Editing a minibinder against an ABM domain protein

The target was an ABM domain-containing protein from Mariluticola halotolerans, possibly a single domain of it.

Target sequence: MMSNLRAAVATLFFALPSTGFAQDGTILVIASHPVIDYEQWRTVYDGFADEQRAGGVLEEEVLRDIENPNMVYVLHRFTDVAAANAYFASPVLQAGMKDAGVAGPPTIAIVRSAD

Starting 74-residue minibinder: DEEDENGWEMKTVDVNEDGKTYFVMLFIPAGLKEFHELFEKLEENKNDSEEAKKIIKEIKEKHPESLQIHPNVD

Here is the predicted structure of the unmutated complex.
Amino acid sequence: MMSNLRAAVATLFFALPSTGFAQDGTILVIASHPVIDYEQWRTVYDGFADEQRAGGVLEEEVLRDIENPNMVYVLHRFTDVAAANAYFASPVLQAGMKDAGVAGPPTIAIVRSAD
Amino acid sequence: DEEDENGWEMKTVDVNEDGKTYFVMLFIPAGLKEFHELFEKLEENKNDSEEAKKIIKEIKEKHPESLQIHPNVD
Repeated sequence: MMSNLRAAVATLFFALPSTGFAQDGTILVIASHPVIDYEQWRTVYDGFADEQRAGGVLEEEVLRDIENPNMVYVLHRFTDVAAANAYFASPVLQAGMKDAGVAGPPTIAIVRSAD
Repeated sequence: DEEDENGWEMKTVDVNEDGKTYFVMLFIPAGLKEFHELFEKLEENKNDSEEAKKIIKEIKEKHPESLQIHPNVD
């Protein structure tokens, strides 16, 4: 059991930056979650544009699932994993998530370009 | 915030084990007091590898969809 936390060290391998979106060294965070009302959620999300920039978000994009338009995918690019972690640890972001109307826990993938 | 029936809070803590730091991210239902207490216990024990592992195991057993862990590689 304890060695499974050491097997989570293999997650380190997935956090190394290598992207096809961006220049060298960036990583992409893909968050997916349902929303109660897309227009309400998007209004709150758009209100965080300055906080995203200040928190190190290099690029962002909001996508909607074709079959379920209330399932959103939010893309955030960061320089590295540490920048992403610092952003998600931000009290401003954590407080703002309460306001947004997320209808279930997000699924988070931290990825880099395969190429 | 929509505090309808399933408001969600994101909480994070850096947990230290054997000289490595792990970033733990939890998505906690706003009204689930016992889960917030588990997070508080994890934060209090973030530098105690054995206790932190026990608490993370309990979170995984009770709320498997709520937990993200990865090494903090900086």

The site on the target spanned helical residues including Asn85, Phe88, Ala89, Gln94, Met97 and Lys98, a loop carrying Pro105 and Pro106, and a strand bearing Ile108 and Ile110. Nothing was measured experimentally: all structures and binding effects were computational predictions. Each variant was made from the incumbent, the best binder so far, and compared with it.

1. The edit p.His70Met replaced a histidine on the binder's third strand that hydrogen-bonded to target Asn85 and lay against Ile110. The variant ranked about level, and the incumbent stayed. Its binding geometry was uncertain, leaving the methionine's role unknown.

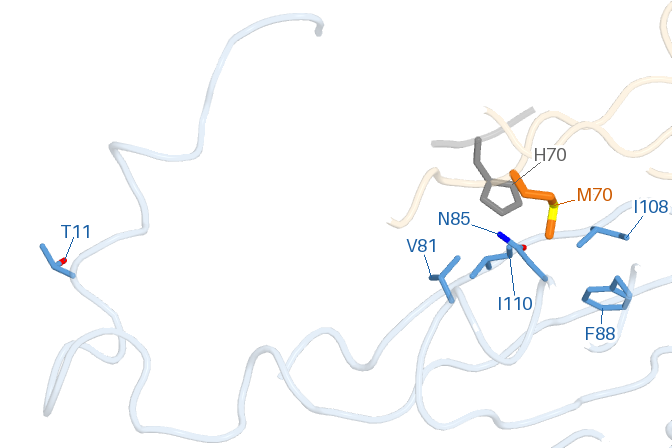
The p.His70Met edit near target Asn85, Phe88, Ile108 and Ile110, with the old side chain gray, the new one orange and target residues blue. Each close-up shows one of several predicted models, with close polar atoms joined by dashes; some don't hold up in repeat predictions, and the text doesn't count them.

2. On the same strand, p.Gln68Asn shortened a glutamine that grazed target Ile108. Predicted affinity rose, and the edit was kept. Asn68 settled against Ile108, although binder His70 lost its packing on target Asn85. The shorter amide probably fitted better beside the target's strand.

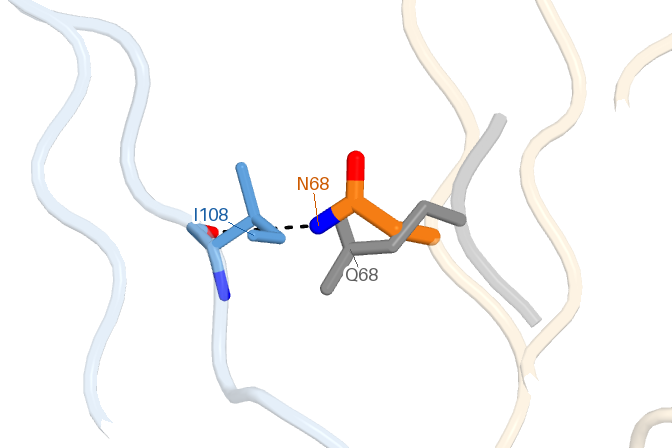
The p.Gln68Asn edit beside target Ile108.

3. In p.Lys11Leu/p.Asn68Met, hydrophobic residues replaced a first-strand lysine that brushed target Gln94 and the asparagine resting on Ile108. This variant ranked lower and was dropped. No reliable pose emerged; losing the small amide may have hurt, but neither edit was tested alone.

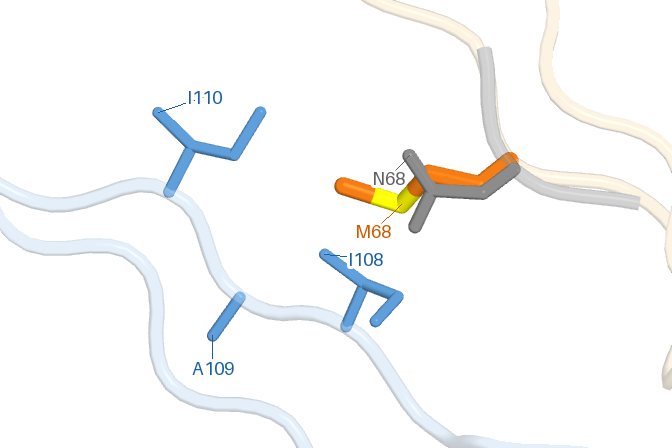
The p.Asn68Met edit with target Ile108, Ala109 and Ile110.

4. With p.Asn6Glu, a negative charge entered a binder loop position that had no stable target contact. Predicted affinity was essentially unchanged, so Asn6 remained. The glutamate only skimmed target Ile36, apparently too little to matter.

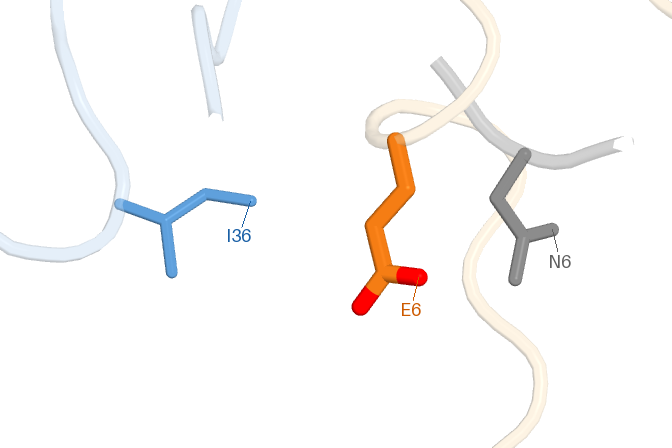
The p.Asn6Glu edit near target Ile36.

5. The pair p.Glu5Asp/p.Asn72His altered two binder loop residues: Glu5 had no lasting contact, while Asn72 hydrogen-bonded to target Asn85. Predicted affinity fell, and the incumbent stood. The complex could not be modelled confidently, so crowding by the histidine ring was only a possibility.

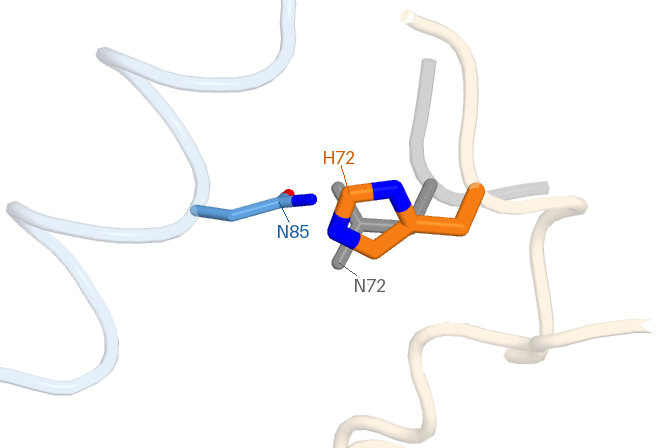
The p.Asn72His edit beside target Asn85.

6. At the binder's C-terminus, p.Asp74Gln neutralized a side chain that lightly touched target Asp80 and Ala82. The ranking hardly moved, and Asp74 was retained. The glutamine just reached target Arg112, seemingly trading one marginal contact for another.

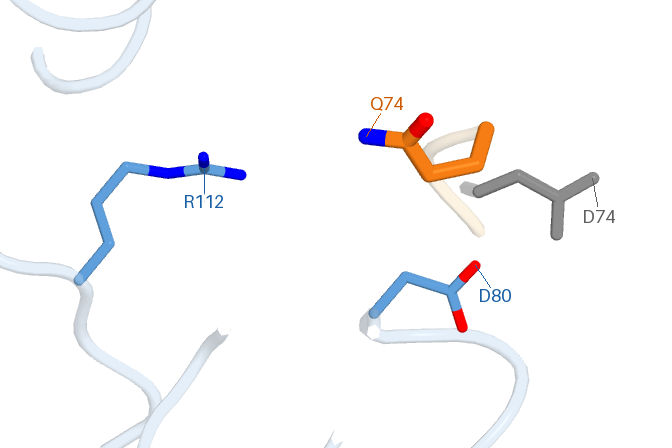
The p.Asp74Gln edit with target Asp80 and Arg112, the old binder overlaid on the new pose.

7. Next, p.Met10Thr/p.His70Tyr changed a first-strand methionine nestled against target Phe88, Leu93, Gln94 and Met97, along with the histidine contacting Asn85 and Ile110. Predicted affinity was lower, and both edits were discarded. There was no dependable pose to inspect. Threonine may have been too small for that largely hydrophobic patch, though the tyrosine could also have contributed.

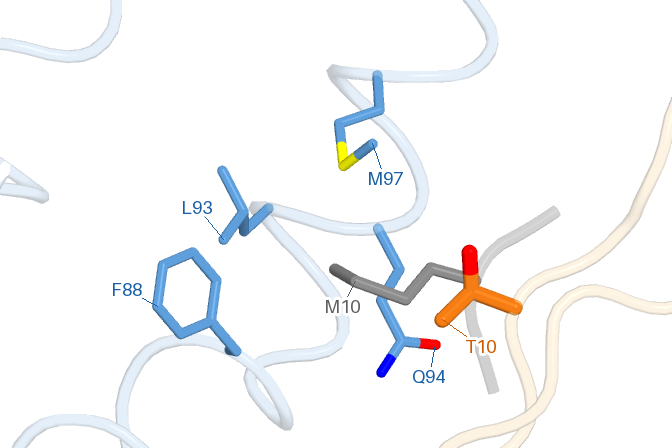
The p.Met10Thr edit among target Phe88, Leu93, Gln94 and Met97.

8. The variant p.Glu5Pro/p.Met10Trp put proline at a loop position without steady contacts and enlarged the methionine on that same patch. It ranked higher and became the incumbent. Trp10 kept the methionine's partners, Pro5 made no stable contact, and binder Met25 gained packing on target Ile108. The broad indole ring plausibly covered the patch better, but proline might also have helped by stiffening the loop.

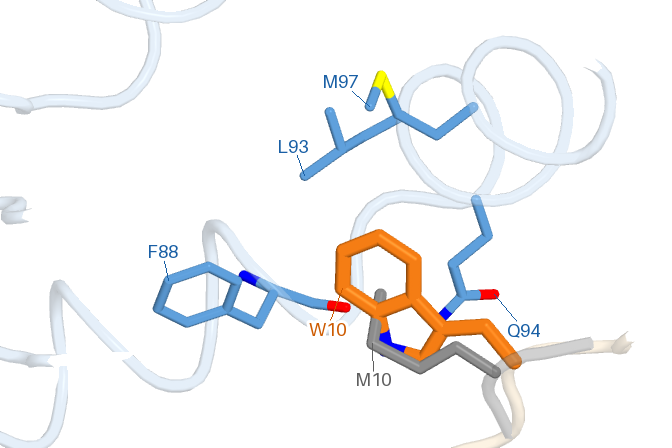
The p.Met10Trp edit among target Phe88, Leu93, Gln94 and Met97.

9. In p.Phe23Thr/p.Asn72Ala, smaller residues replaced a second-strand phenylalanine lying on target Asn85, Phe88 and Ala89 and the asparagine bonded to Asn85. Predicted affinity rose, and both edits were carried forward. Thr23 hydrogen-bonded to Asn85, as did Ala72 through its backbone. Binder Trp8 gained contacts with target Met97 and Lys98, while binder Trp10 lost its packing on Phe88 and Leu93, and binder Thr12 its bond to Gln94. The gain may have come from this wider rearrangement and could not be assigned to either edit.

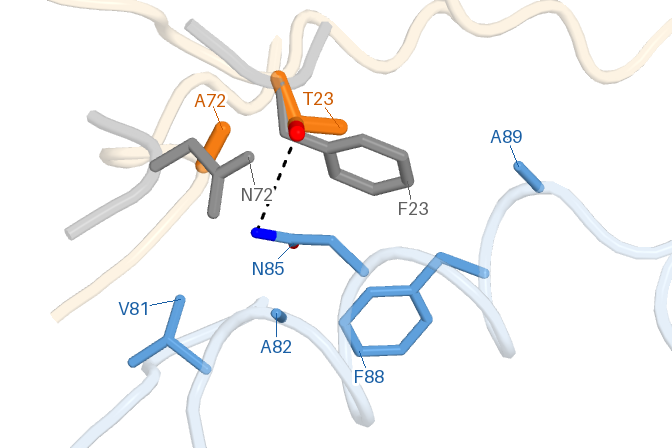
The p.Phe23Thr/p.Asn72Ala edits with target Val81, Ala82, Asn85, Phe88 and Ala89.

10. Two binder loop residues that grazed target Pro105 were changed in p.Glu65Ile/p.Ser66Glu. Predicted affinity fell sharply, and the pair was dropped. The binder could not be placed with confidence, and the faint original contacts did not explain so large a loss.

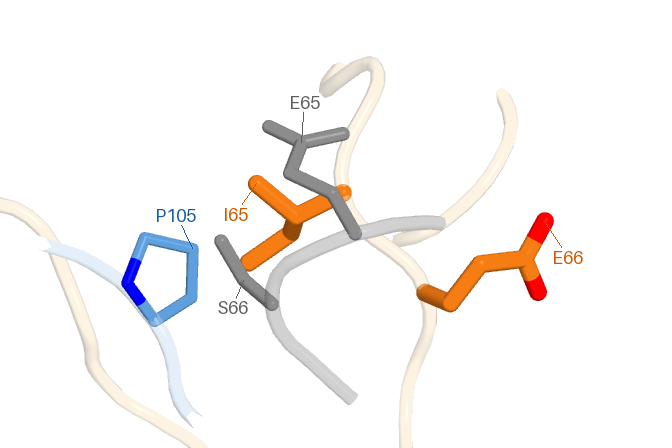
The p.Glu65Ile/p.Ser66Glu edits near target Pro105, the variant overlaid on the earlier design's pose.

11. The single edit p.Ser66Phe put a large ring in place of the serine that brushed target Pro105. The variant ranked lower, so Ser66 stayed. Phe66 found no steady partner, and binder Trp8 shifted from target Met97 and Lys98 to Ala103, Gly104 and Pro105. Together with the previous variant, this suggested that a small residue suited position 66.

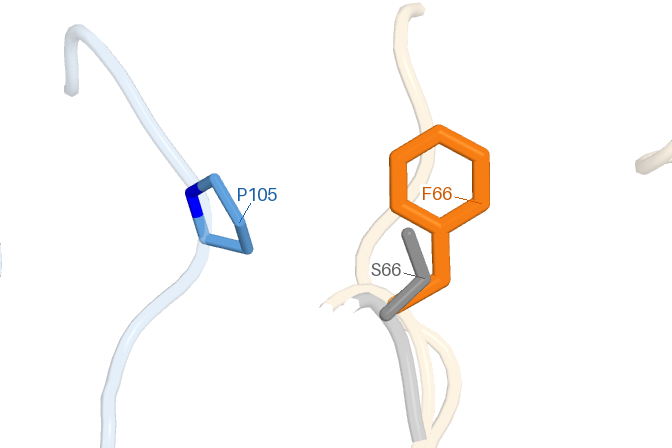
The p.Ser66Phe edit near target Pro105.

12. With p.Gly7Asp/p.Thr23Phe, a loop glycine lacking stable contacts became aspartate, and the threonine bonded to target Asn85 reverted to phenylalanine. Predicted affinity was far higher, making this the incumbent. Phe23 again covered target Asn85, Phe88 and Ala89, while Asp7 only brushed Lys98. Binder Asn6 gained packing on target Ile36 and hydrogen bonds to Lys98, although binder His70 and Pro71 lost bonds to Ile108 and Asn85, respectively. Both the restored ring and the newly engaged loop could have helped; the earlier gain with threonine may have come despite losing the ring.

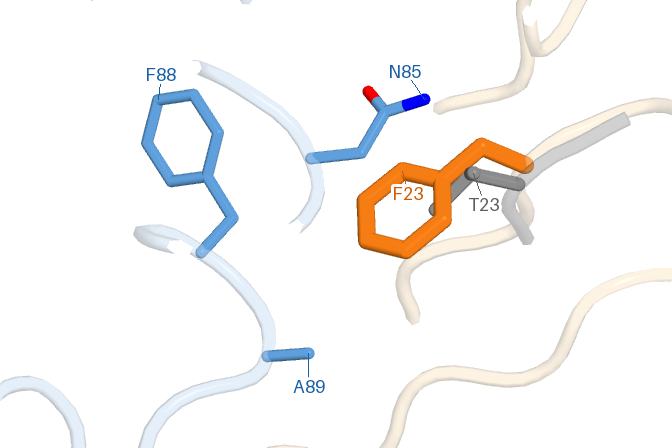
The p.Thr23Phe edit against target Asn85, Phe88 and Ala89.

13. The edit p.Phe23Leu exchanged the ring on target Asn85, Phe88 and Ala89 for a smaller, branched side chain. It ranked far lower and was not kept. Leu23 still met Asn85 and Phe88 but no longer packed against Ala89. Hydrophobicity alone seemed insufficient here, and the ring's reach and flat face probably mattered.

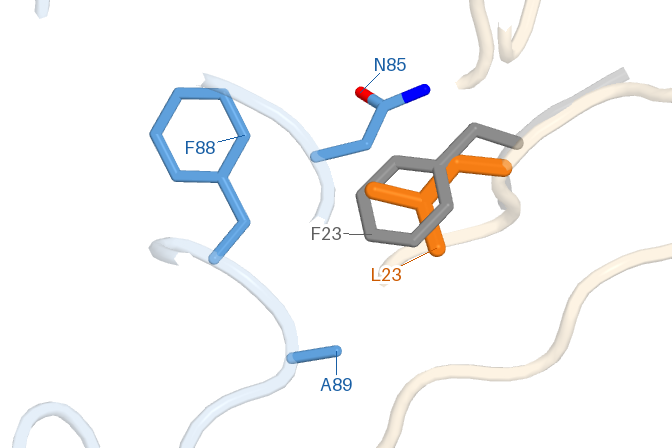
The p.Phe23Leu edit against target Asn85, Phe88 and Ala89.

14. In p.Phe23Arg/p.Asp74Val, the same ring was replaced along with the terminal aspartate, which by now lay against target Val81 and formed a salt bridge with Arg112. Predicted affinity fell steeply, leaving the incumbent in place. The pose was unresolved. Placing a charge on a largely nonpolar surface and removing the salt bridge were both plausible costs.

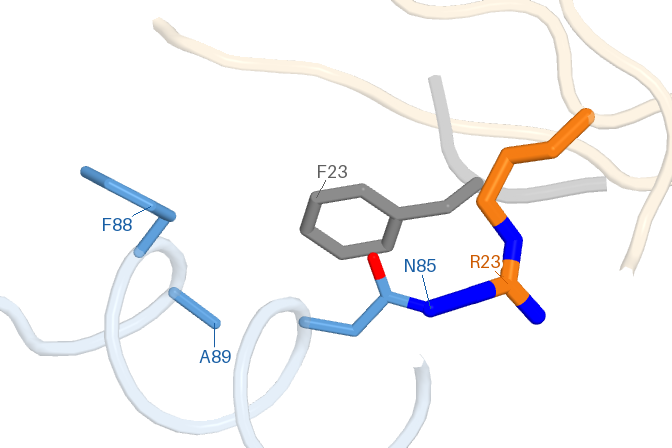
The p.Phe23Arg edit with target Asn85, Phe88 and Ala89.

15. The variant p.Phe23Arg/p.Asn68Tyr again replaced that ring, together with an asparagine that now packed against target Ile108 and hydrogen-bonded to the backbones of Pro106 and Ile108. It ranked far lower and was set aside. No trustworthy pose was found. Tyrosine probably could not mimic the compact amide, though the arginine shared with the previous variant might have sufficed for the loss.

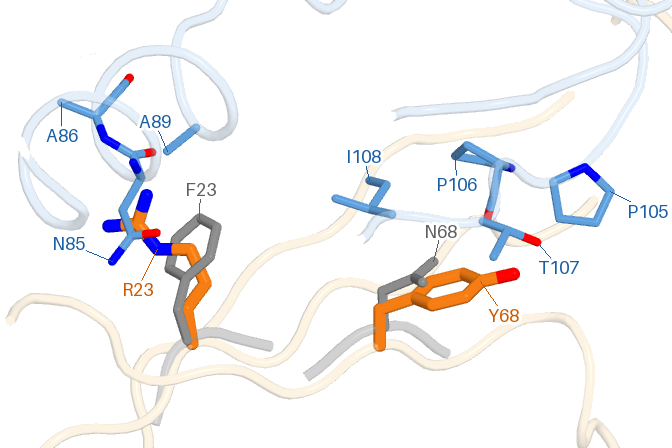
The p.Phe23Arg/p.Asn68Tyr edits near target Asn85, Ala89, Pro106 and Ile108, the variant overlaid on the earlier design's pose.

16. On the first strand, p.Trp8Met replaced a tryptophan that rested on target Met97, Lys98 and Val102 and hydrogen-bonded to the latter two. Predicted affinity was much lower, and Trp8 stayed. The binder adopted a different pose, with Met8 against target Pro106. Methionine lacked the indole's broad surface and hydrogen-bond donor, which likely helped orient the binder.

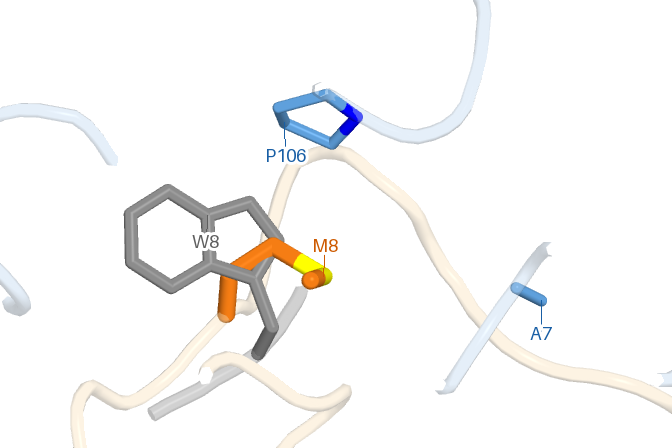
The p.Trp8Met edit with target Ala7 and Pro106, the old binder overlaid on the new pose.

17. The pair p.Trp10Met/p.Asp74Gln removed a tryptophan that bonded to the backbone of target Phe88 and contacted Gln94, Met97, Pro106 and Ile108, plus the aspartate paired with Arg112. Predicted affinity fell a long way, and neither edit was kept. Met10 packed only against Gln94, and Gln74 merely grazed target Asp80. Binder Asn6 and Trp8 lost contacts with target Lys98, Trp8 moved toward Gly104 and Pro106, and binder Phe27 reached Ile108. Losing the indole was a likely cause, since p.Asp74Gln had been neutral earlier, but that comparison predated the salt bridge.

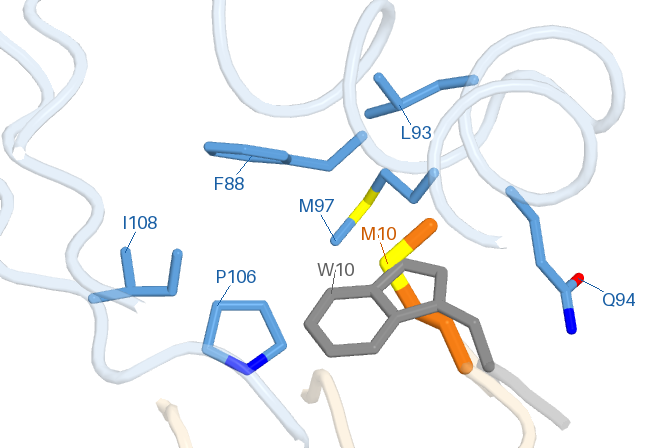
The p.Trp10Met edit among target Phe88, Leu93, Gln94, Met97, Pro106 and Ile108.

The best design was variant 12, which differed from the start by p.Glu5Pro/p.Gly7Asp/p.Met10Trp/p.Gln68Asn/p.Asn72Ala. It ranked far higher than the starting binder, and its interface was predicted with confidence.

Final sequence: DEEDPNDWEWKTVDVNEDGKTYFVMLFIPAGLKEFHELFEKLEENKNDSEEAKKIIKEIKEKHPESLNIHPAVD

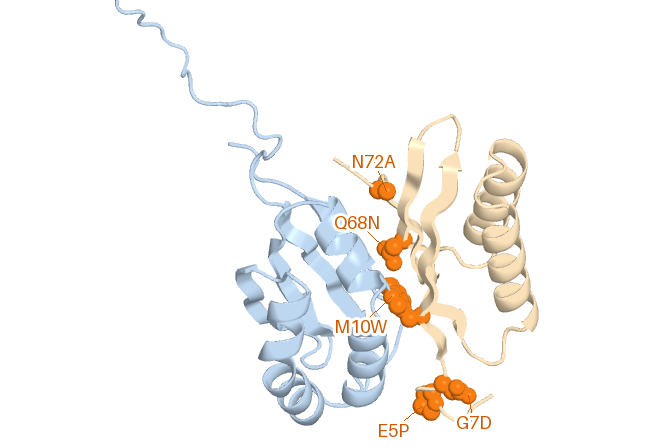
The final complex, with the target pale blue, the binder pale orange and side chains that differ from the start as orange spheres.

Against this target, the predictions favored large aromatic side chains on the binder's strands: tryptophan at position 8 against target Met97, Lys98 and Val102, tryptophan at 10 between the helical residues and Ile108, and phenylalanine at 23 over Asn85, Phe88 and Ala89. Single edits supported the choices at 8 and 23, whereas the case for 10 rested on paired edits. Binder Met25 and Phe27 extended this hydrophobic surface but were never varied.

Around that core, the predictions preferred a short amide at binder position 68, within reach of the backbone of target Pro106 and Ile108. The best design also bonded to target Asn85 through His70 and the backbone of Ala72, to Lys98 through Asn6, and to Arg112 through Asp74, although positions 6, 70 and 74 each tolerated an early substitution. The computed results argued against shrinking the aromatic anchors, with the threonine-containing pair as the exception, and against bulk at position 66. On the weaker evidence of paired edits, they also disfavored arginine at 23 and larger residues at 68 or 72.